Scientist: The target is an HPF/RaiA family ribosome-associated protein from Fulvivirga sp., possibly just one domain of it.

Its sequence is: MKTIIEFVETARNEELETRVNEEVAKISERYDWITAAFVYFRKDNAAVGNCLCELEIRLPGNPIFIKESADNFNLAITKTIEAVKRQLEKRKEKLYHH

The starting binder, a helical miniprotein, is: SQREYEEQSAERIWEIVRQGRERGHPRSAYRFGIRMFRLYAEVADSEAEREFYLRQAREAEEELRRVEAQ

Predicted structure:
Amino acid sequence: MKTIIEFVETARNEELETRVNEEVAKISERYDWITAAFVYFRKDNAAVGNCLCELEIRLPGNPIFIKESADNFNLAITKTIEAVKRQLEKRKEKLYHH
Amino acid sequence: SQREYEEQSAERIWEIVRQGRERGHPRSAYRFGIRMFRLYAEVADSEAEREFYLRQAREAEEELRRVEAQ
């Protein structure tokens, strides 16, 4: 599985890269039908909660898109991973009902 | 449809590009778009999807050239 991590107009952060690589690797082990992951770290213009983590998971069928914001990127990652796990469980149930 | 999700992925990339333009960084914004569309083409599930993303990349390349000519 290919994982692409981009820092959009914000400084690269090795600790964030390492953490999200580890989280996505665990997800890939659990949901072995995932084919690619795209992770974007960016900031919007909001005064608070402006750190965005966006995740696109590619898999058989429609991709899963997650976008979460928080006061820092570490918290945004946490919210993003929690959200994508919920959607991956729903997708797993659909795949196995057929 | 598969076309609909290709358009969603492309629209998200273009939104990021627009934000970079609005912040005064059009060259880096278009370079980001070109790079991402080419990466999406690499992982495409079909030739039609690959060609769709390569077309987006070419559009971003044309926009970059226009910016560089100013």

What is the site like?

Colleague: It is mostly strands, where the target's Val8, Phe38, Tyr40 and Phe65 lie among charged residues such as Glu6, Glu56 and Arg58. All structures and binding outcomes here are computed predictions, not measurements.

Scientist: What happens with binder glutamine 8 to valine and tyrosine 53 to glutamate?

Colleague: The modelled interaction gets weaker. Position 8, in helix 1, still rests on target Phe65, and position 53, in helix 3, still only grazes target Arg58. These contacts don't explain the loss.

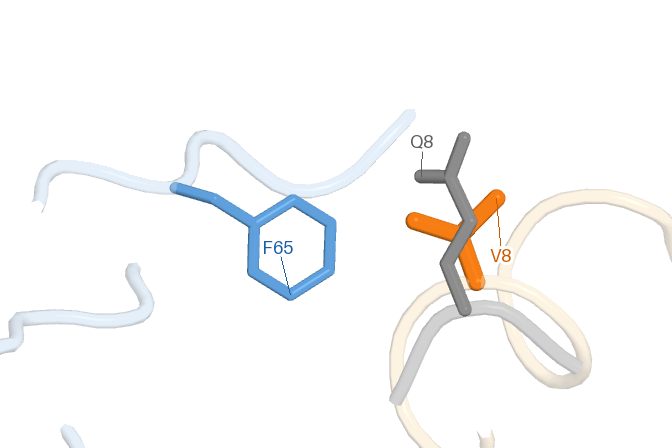
Glutamine 8 to valine near Phe65, with the old side chain gray, the new one orange and target residues blue. Throughout, dashed lines are the polar contacts of just the one model drawn; the text goes by what most predictions agree on, which may be fewer bonds.

Scientist: And glutamine 8 to tyrosine with phenylalanine 32 to tyrosine?

Colleague: That is predicted to be severely damaging. Phe32, in helix 2, lies against the target's Glu6, Val8 and Tyr40, but the variant has no reliable placement.

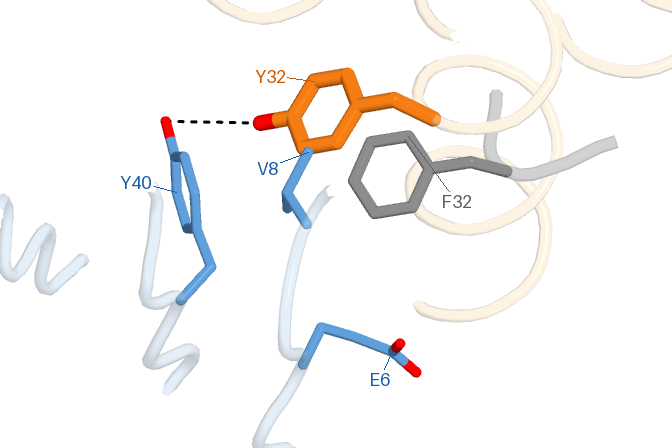
Phenylalanine 32 to tyrosine beside target Glu6, Val8 and Tyr40.

Scientist: What about phenylalanine 32 to tyrosine alone?

Colleague: It too is predicted to destabilize the complex greatly, leaving the binding mode uncertain. One added hydroxyl is enough, perhaps because it lacks room there.

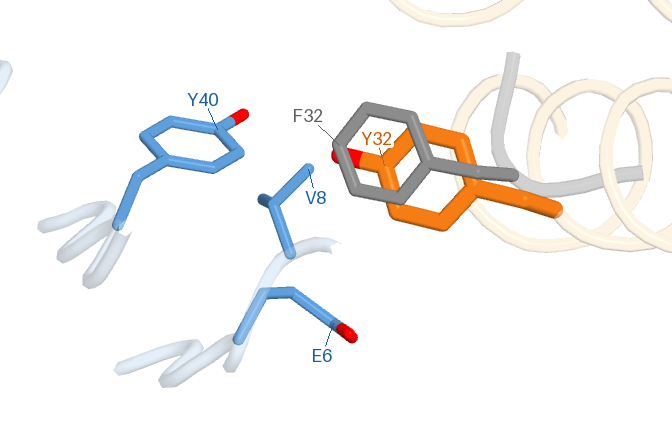
Phenylalanine 32 to tyrosine, with target Glu6, Val8 and Tyr40.

Scientist: Serine 9 to lysine with phenylalanine 32 to tryptophan?

Colleague: The pair is predicted to be strongly deleterious, again without a dependable structure. Tryptophan may crowd the same spot, but replacing Ser9, which hydrogen-bonds to target Glu56, could also matter.

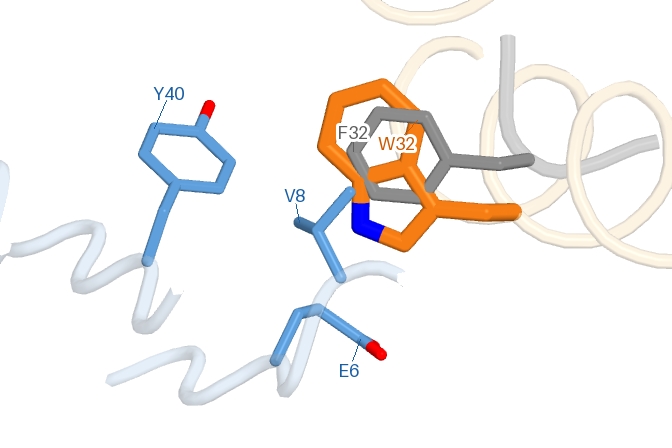
Phenylalanine 32 to tryptophan near target Glu6, Val8 and Tyr40.

Scientist: How does tyrosine 5 to phenylalanine fare?

Colleague: It is predicted to be neutral. This helix 1 ring still meets the target's loop at Asn62 and Pro63, so the lost hydrogen bond to Asn62 seems dispensable.

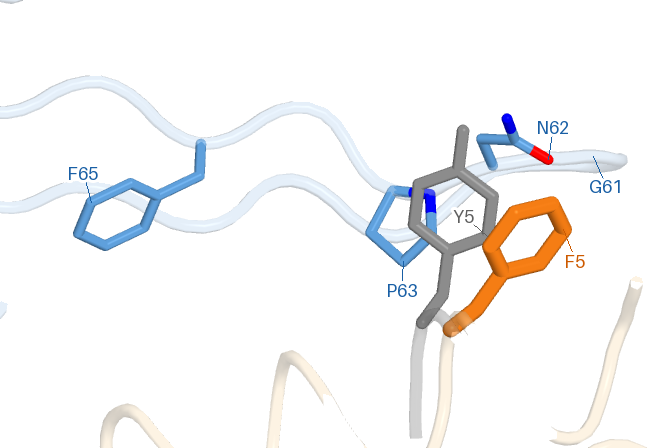
Tyrosine 5 to phenylalanine near target Asn62 and Pro63.

Scientist: Leucine 39 to tyrosine with tyrosine 40 to leucine, in helix 2?

Colleague: They are predicted to be tolerated, with no gain. Position 39 keeps target Ile4 and adds Phe38. Position 40 keeps target Phe38 but loses hydrogen bonds to the target's Tyr40 and Glu56. The effects may cancel.

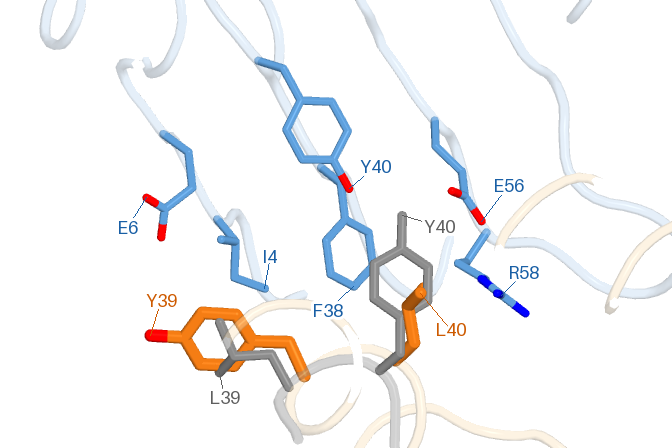
Leucine 39 to tyrosine and tyrosine 40 to leucine near target Ile4, Phe38 and Glu56.

Scientist: Arginine 12 to lysine with methionine 36 to glutamine?

Colleague: This variant is predicted to stabilize the complex and becomes the current lead. Gln36 gives up methionine's contact with target Phe38 but hydrogen-bonds to target Tyr40. Lys12 keeps a salt bridge to target Glu54, loses Glu56 and Phe65, and nears the positive Arg42 and Lys67. Binder Glu15 and His25 also engage target Arg42 and Glu9, respectively. Neither substitution can be credited alone.

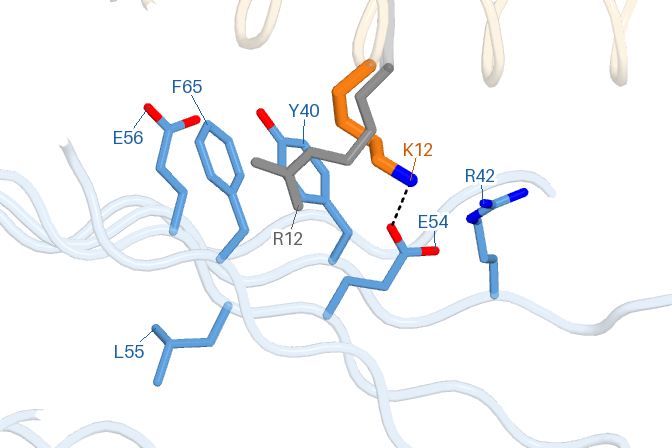
Arginine 12 to lysine near target Arg42, Glu54, Glu56 and Phe65.

Scientist: From that lead, isoleucine 16 to valine?

Colleague: It is predicted to be deleterious. Ile16, in helix 1, covers the target's Val8, Tyr40 and Arg42. The shorter valine misses Tyr40, which probably outweighs polar contacts gained elsewhere.

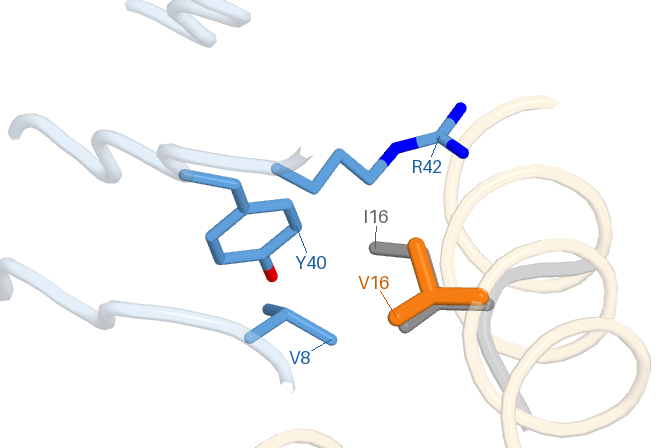
Isoleucine 16 to valine beside target Val8, Tyr40 and Arg42.

Scientist: Histidine 25 to lysine with glutamine 36 to aspartate?

Colleague: The modelled interaction gets far weaker, and no convincing arrangement emerges. Aspartate would put negative charge beside target Glu6, though replacing the loop histidine that bonds to target Glu9 may contribute.

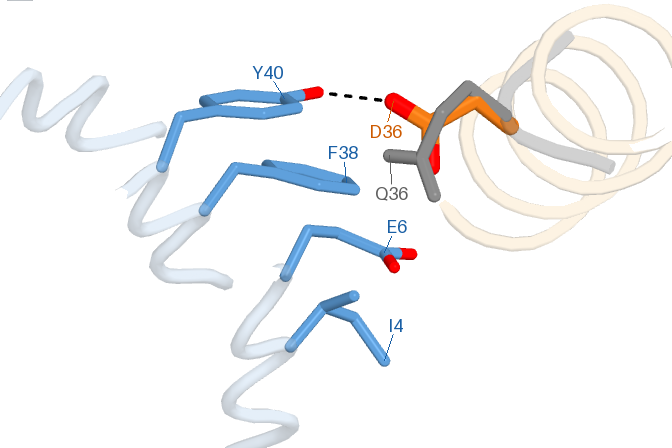
Glutamine 36 to aspartate near target Glu6 and Tyr40.

Scientist: What does tyrosine 5 to glycine do?

Colleague: It is predicted to be highly advantageous, making this the current lead. Glycine hardly reaches target Asn62 and Pro63. Meanwhile, binder Lys12 shifts to target Glu56, Ile13 meets target Tyr40, and Gln36 bonds to target Glu6, although binder Tyr40 loses its bond to target Tyr40. Removing the ring may let the helices settle better.

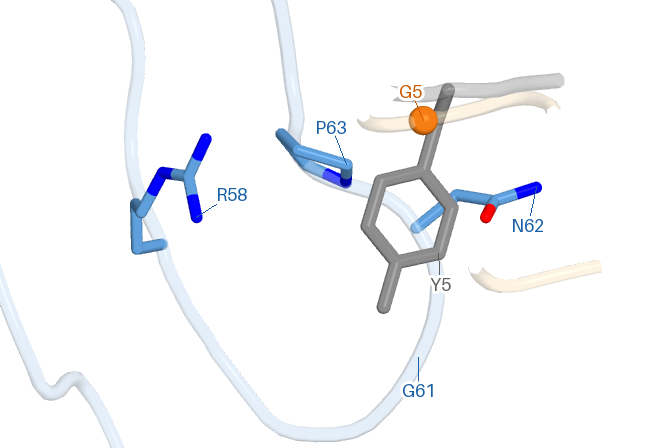
Tyrosine 5 to glycine near target Asn62 and Pro63.

Scientist: Arginine 23 to lysine with glutamate 49 to aspartate?

Colleague: Together they are predicted to destabilize the complex sharply. Lys23 keeps the bond to target Lys43's backbone but loses arginine's links to Glu9 and Asn45. Asp49 drops the salt bridge to target Arg58. Both charges are preserved, so reach and shape probably matter.

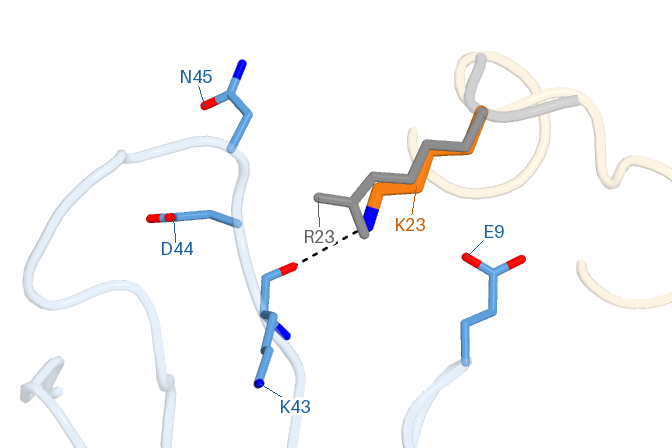
Arginine 23 to lysine near target Glu9, Lys43 and Asn45.

Scientist: Serine 1 to threonine with lysine 12 to valine?

Colleague: The predicted effect is damaging. Thr1 gains a backbone hydrogen bond to target Asn62. Val12 still touches the target's Tyr40 and Phe65 but cannot pair with Glu56. The contacts that binder Ile13 and Gln36 gained in the current lead also vanish, which may add to the cost.

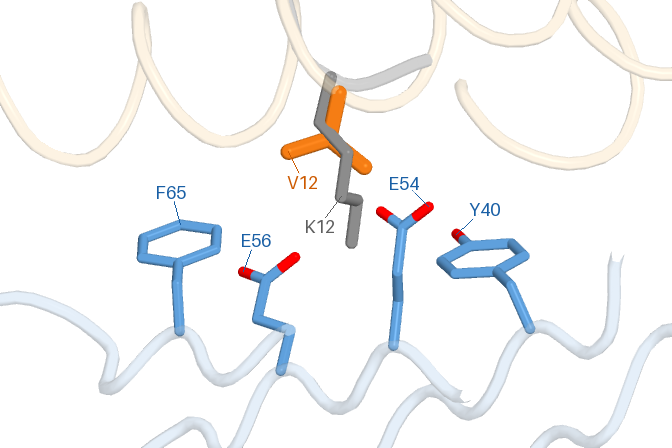
Lysine 12 to valine near target Tyr40, Glu56 and Phe65.

Scientist: Serine 28 to proline with phenylalanine 32 to leucine?

Colleague: That is predicted to be neutral. Position 28 has little target contact either way. Leu32 loses target Tyr40 but keeps Glu6 and Val8, suggesting that a smaller nonpolar side chain can serve.

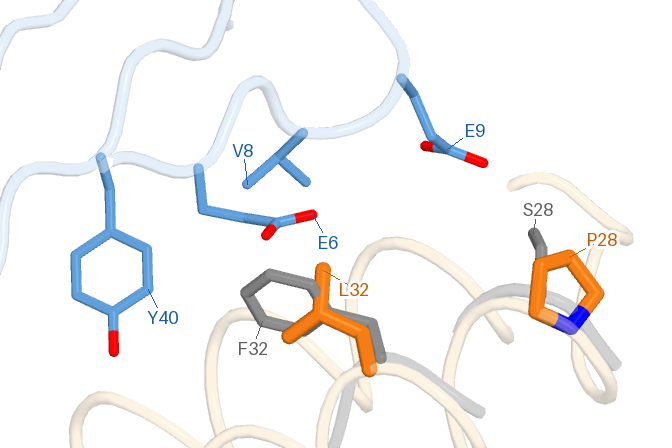
Serine 28 to proline and phenylalanine 32 to leucine near target Glu6, Val8, Glu9 and Tyr40.

Scientist: Glycine 5 to isoleucine with glycine 20 to tyrosine?

Colleague: The modelled interaction gets much weaker. Ile5 presses on the target's loop around Asn62, and Tyr20 reaches its Val8, Glu9 and Lys43. However, binder Ile13 leaves target Tyr40, and Ile16 leaves target Arg42. The added bulk may displace helix 1.

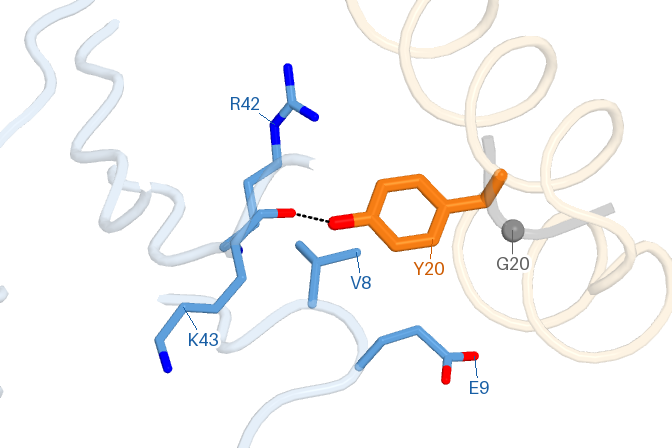
Glycine 20 to tyrosine near target Val8, Glu9 and Lys43.

Scientist: Glutamine 8 to glutamate with tyrosine 40 to lysine?

Colleague: These are predicted to be beneficial, and the current lead now carries both. Glu8 stays on target Phe65. Lys40 still lies along target Phe38 and replaces tyrosine's hydrogen bond to Glu56 with a salt bridge, which binder Lys12 relinquishes. Binder Asp45 also pairs with target Arg58. Lysine plausibly suits a nonpolar patch bordering an acid, though its effect isn't isolated.

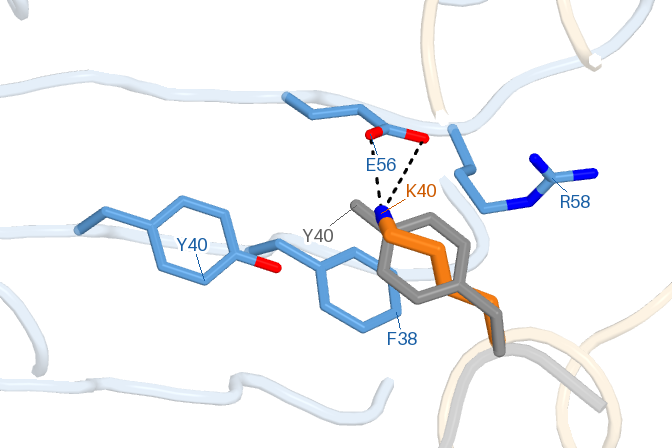
Tyrosine 40 to lysine near target Phe38, Glu56 and Arg58.

Scientist: Glutamate 59 to isoleucine, in helix 3?

Colleague: It is predicted to be neutral. Neither side chain holds a contact with the target, and binder Asp45's salt bridge disappears without evident cost.

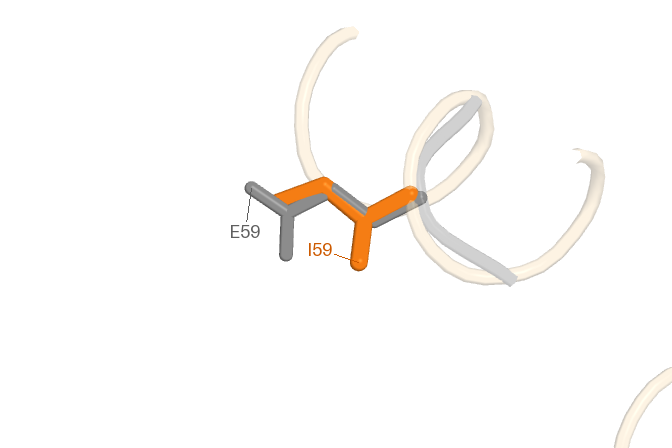
Glutamate 59 to isoleucine, with no target residue close enough to draw.

Scientist: Leucine 39 to phenylalanine with glutamate 49 to arginine?

Colleague: This is predicted to destabilize the complex. Phe39 still contacts target Ile4, but target Arg58 loses binder Glu49 and Asp45, turning to binder Glu6 and Tyr53. The charge reversal is a plausible cause.

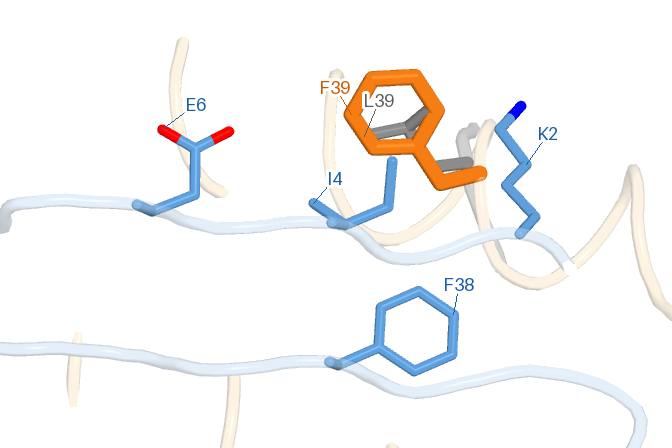
Leucine 39 to phenylalanine near target Ile4 and Phe38.

Scientist: Arginine 23 to glutamate with leucine 39 to phenylalanine?

Colleague: The pair is predicted to be severely deleterious, with no trustworthy placement. Glutamate would face target Glu9, arginine's former partner, so repulsion is likely, although Phe39 may contribute.

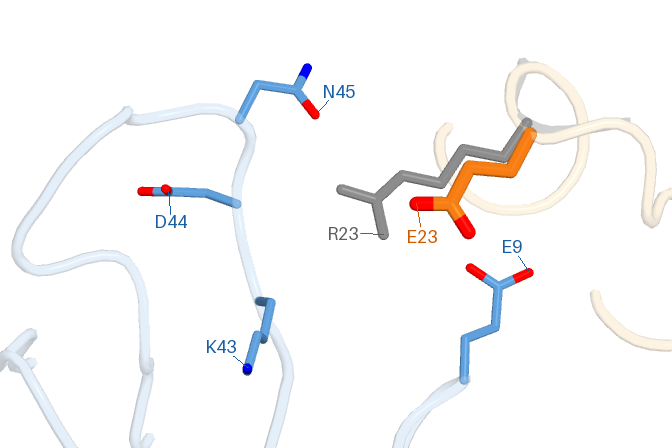
Arginine 23 to glutamate, laid onto the earlier design's pose, near target Glu9, Lys43 and Asn45.

Scientist: Which design comes out best overall?

Colleague: The one carrying Gly5, Glu8, Lys12, Gln36 and Lys40. It has a confidently modelled interface and is predicted to bind far better than the start.

Its sequence is: SQREGEEESAEKIWEIVRQGRERGHPRSAYRFGIRQFRLKAEVADSEAEREFYLRQAREAEEELRRVEAQ

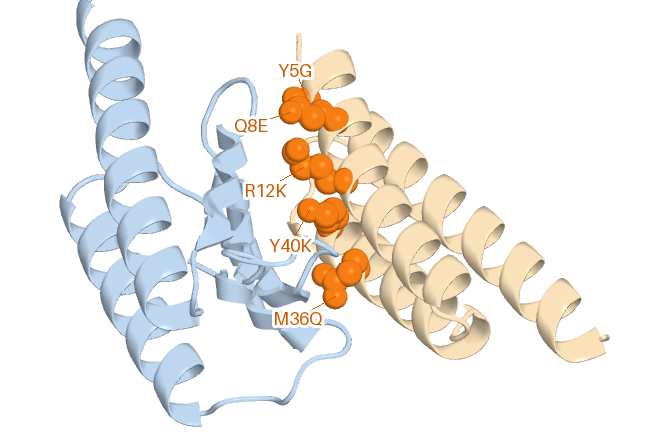
The final complex, with the target pale blue, the binder pale orange and the changed side chains as orange spheres.

Scientist: So what does this target want from a binder?

Colleague: The predictions favor nonpolar cover over the target's Val8 and Tyr40, from isoleucine at binder position 16 and phenylalanine or leucine at 32. Around that, they favor matched polar partners: binder Arg23 for target Glu9, Gln36 for target Glu6 and Tyr40, Lys40 for target Glu56, and Glu49 for target Arg58. Position 5 does best as glycine.

They disfavor tyrosine at 32 and valine at 16. With less certainty, since these changes come in pairs, they also disfavor tryptophan at 32, valine at 12, bulk at 20, acids at 23 or 36, and shortening or reversing the charged side chains at 23 and 49.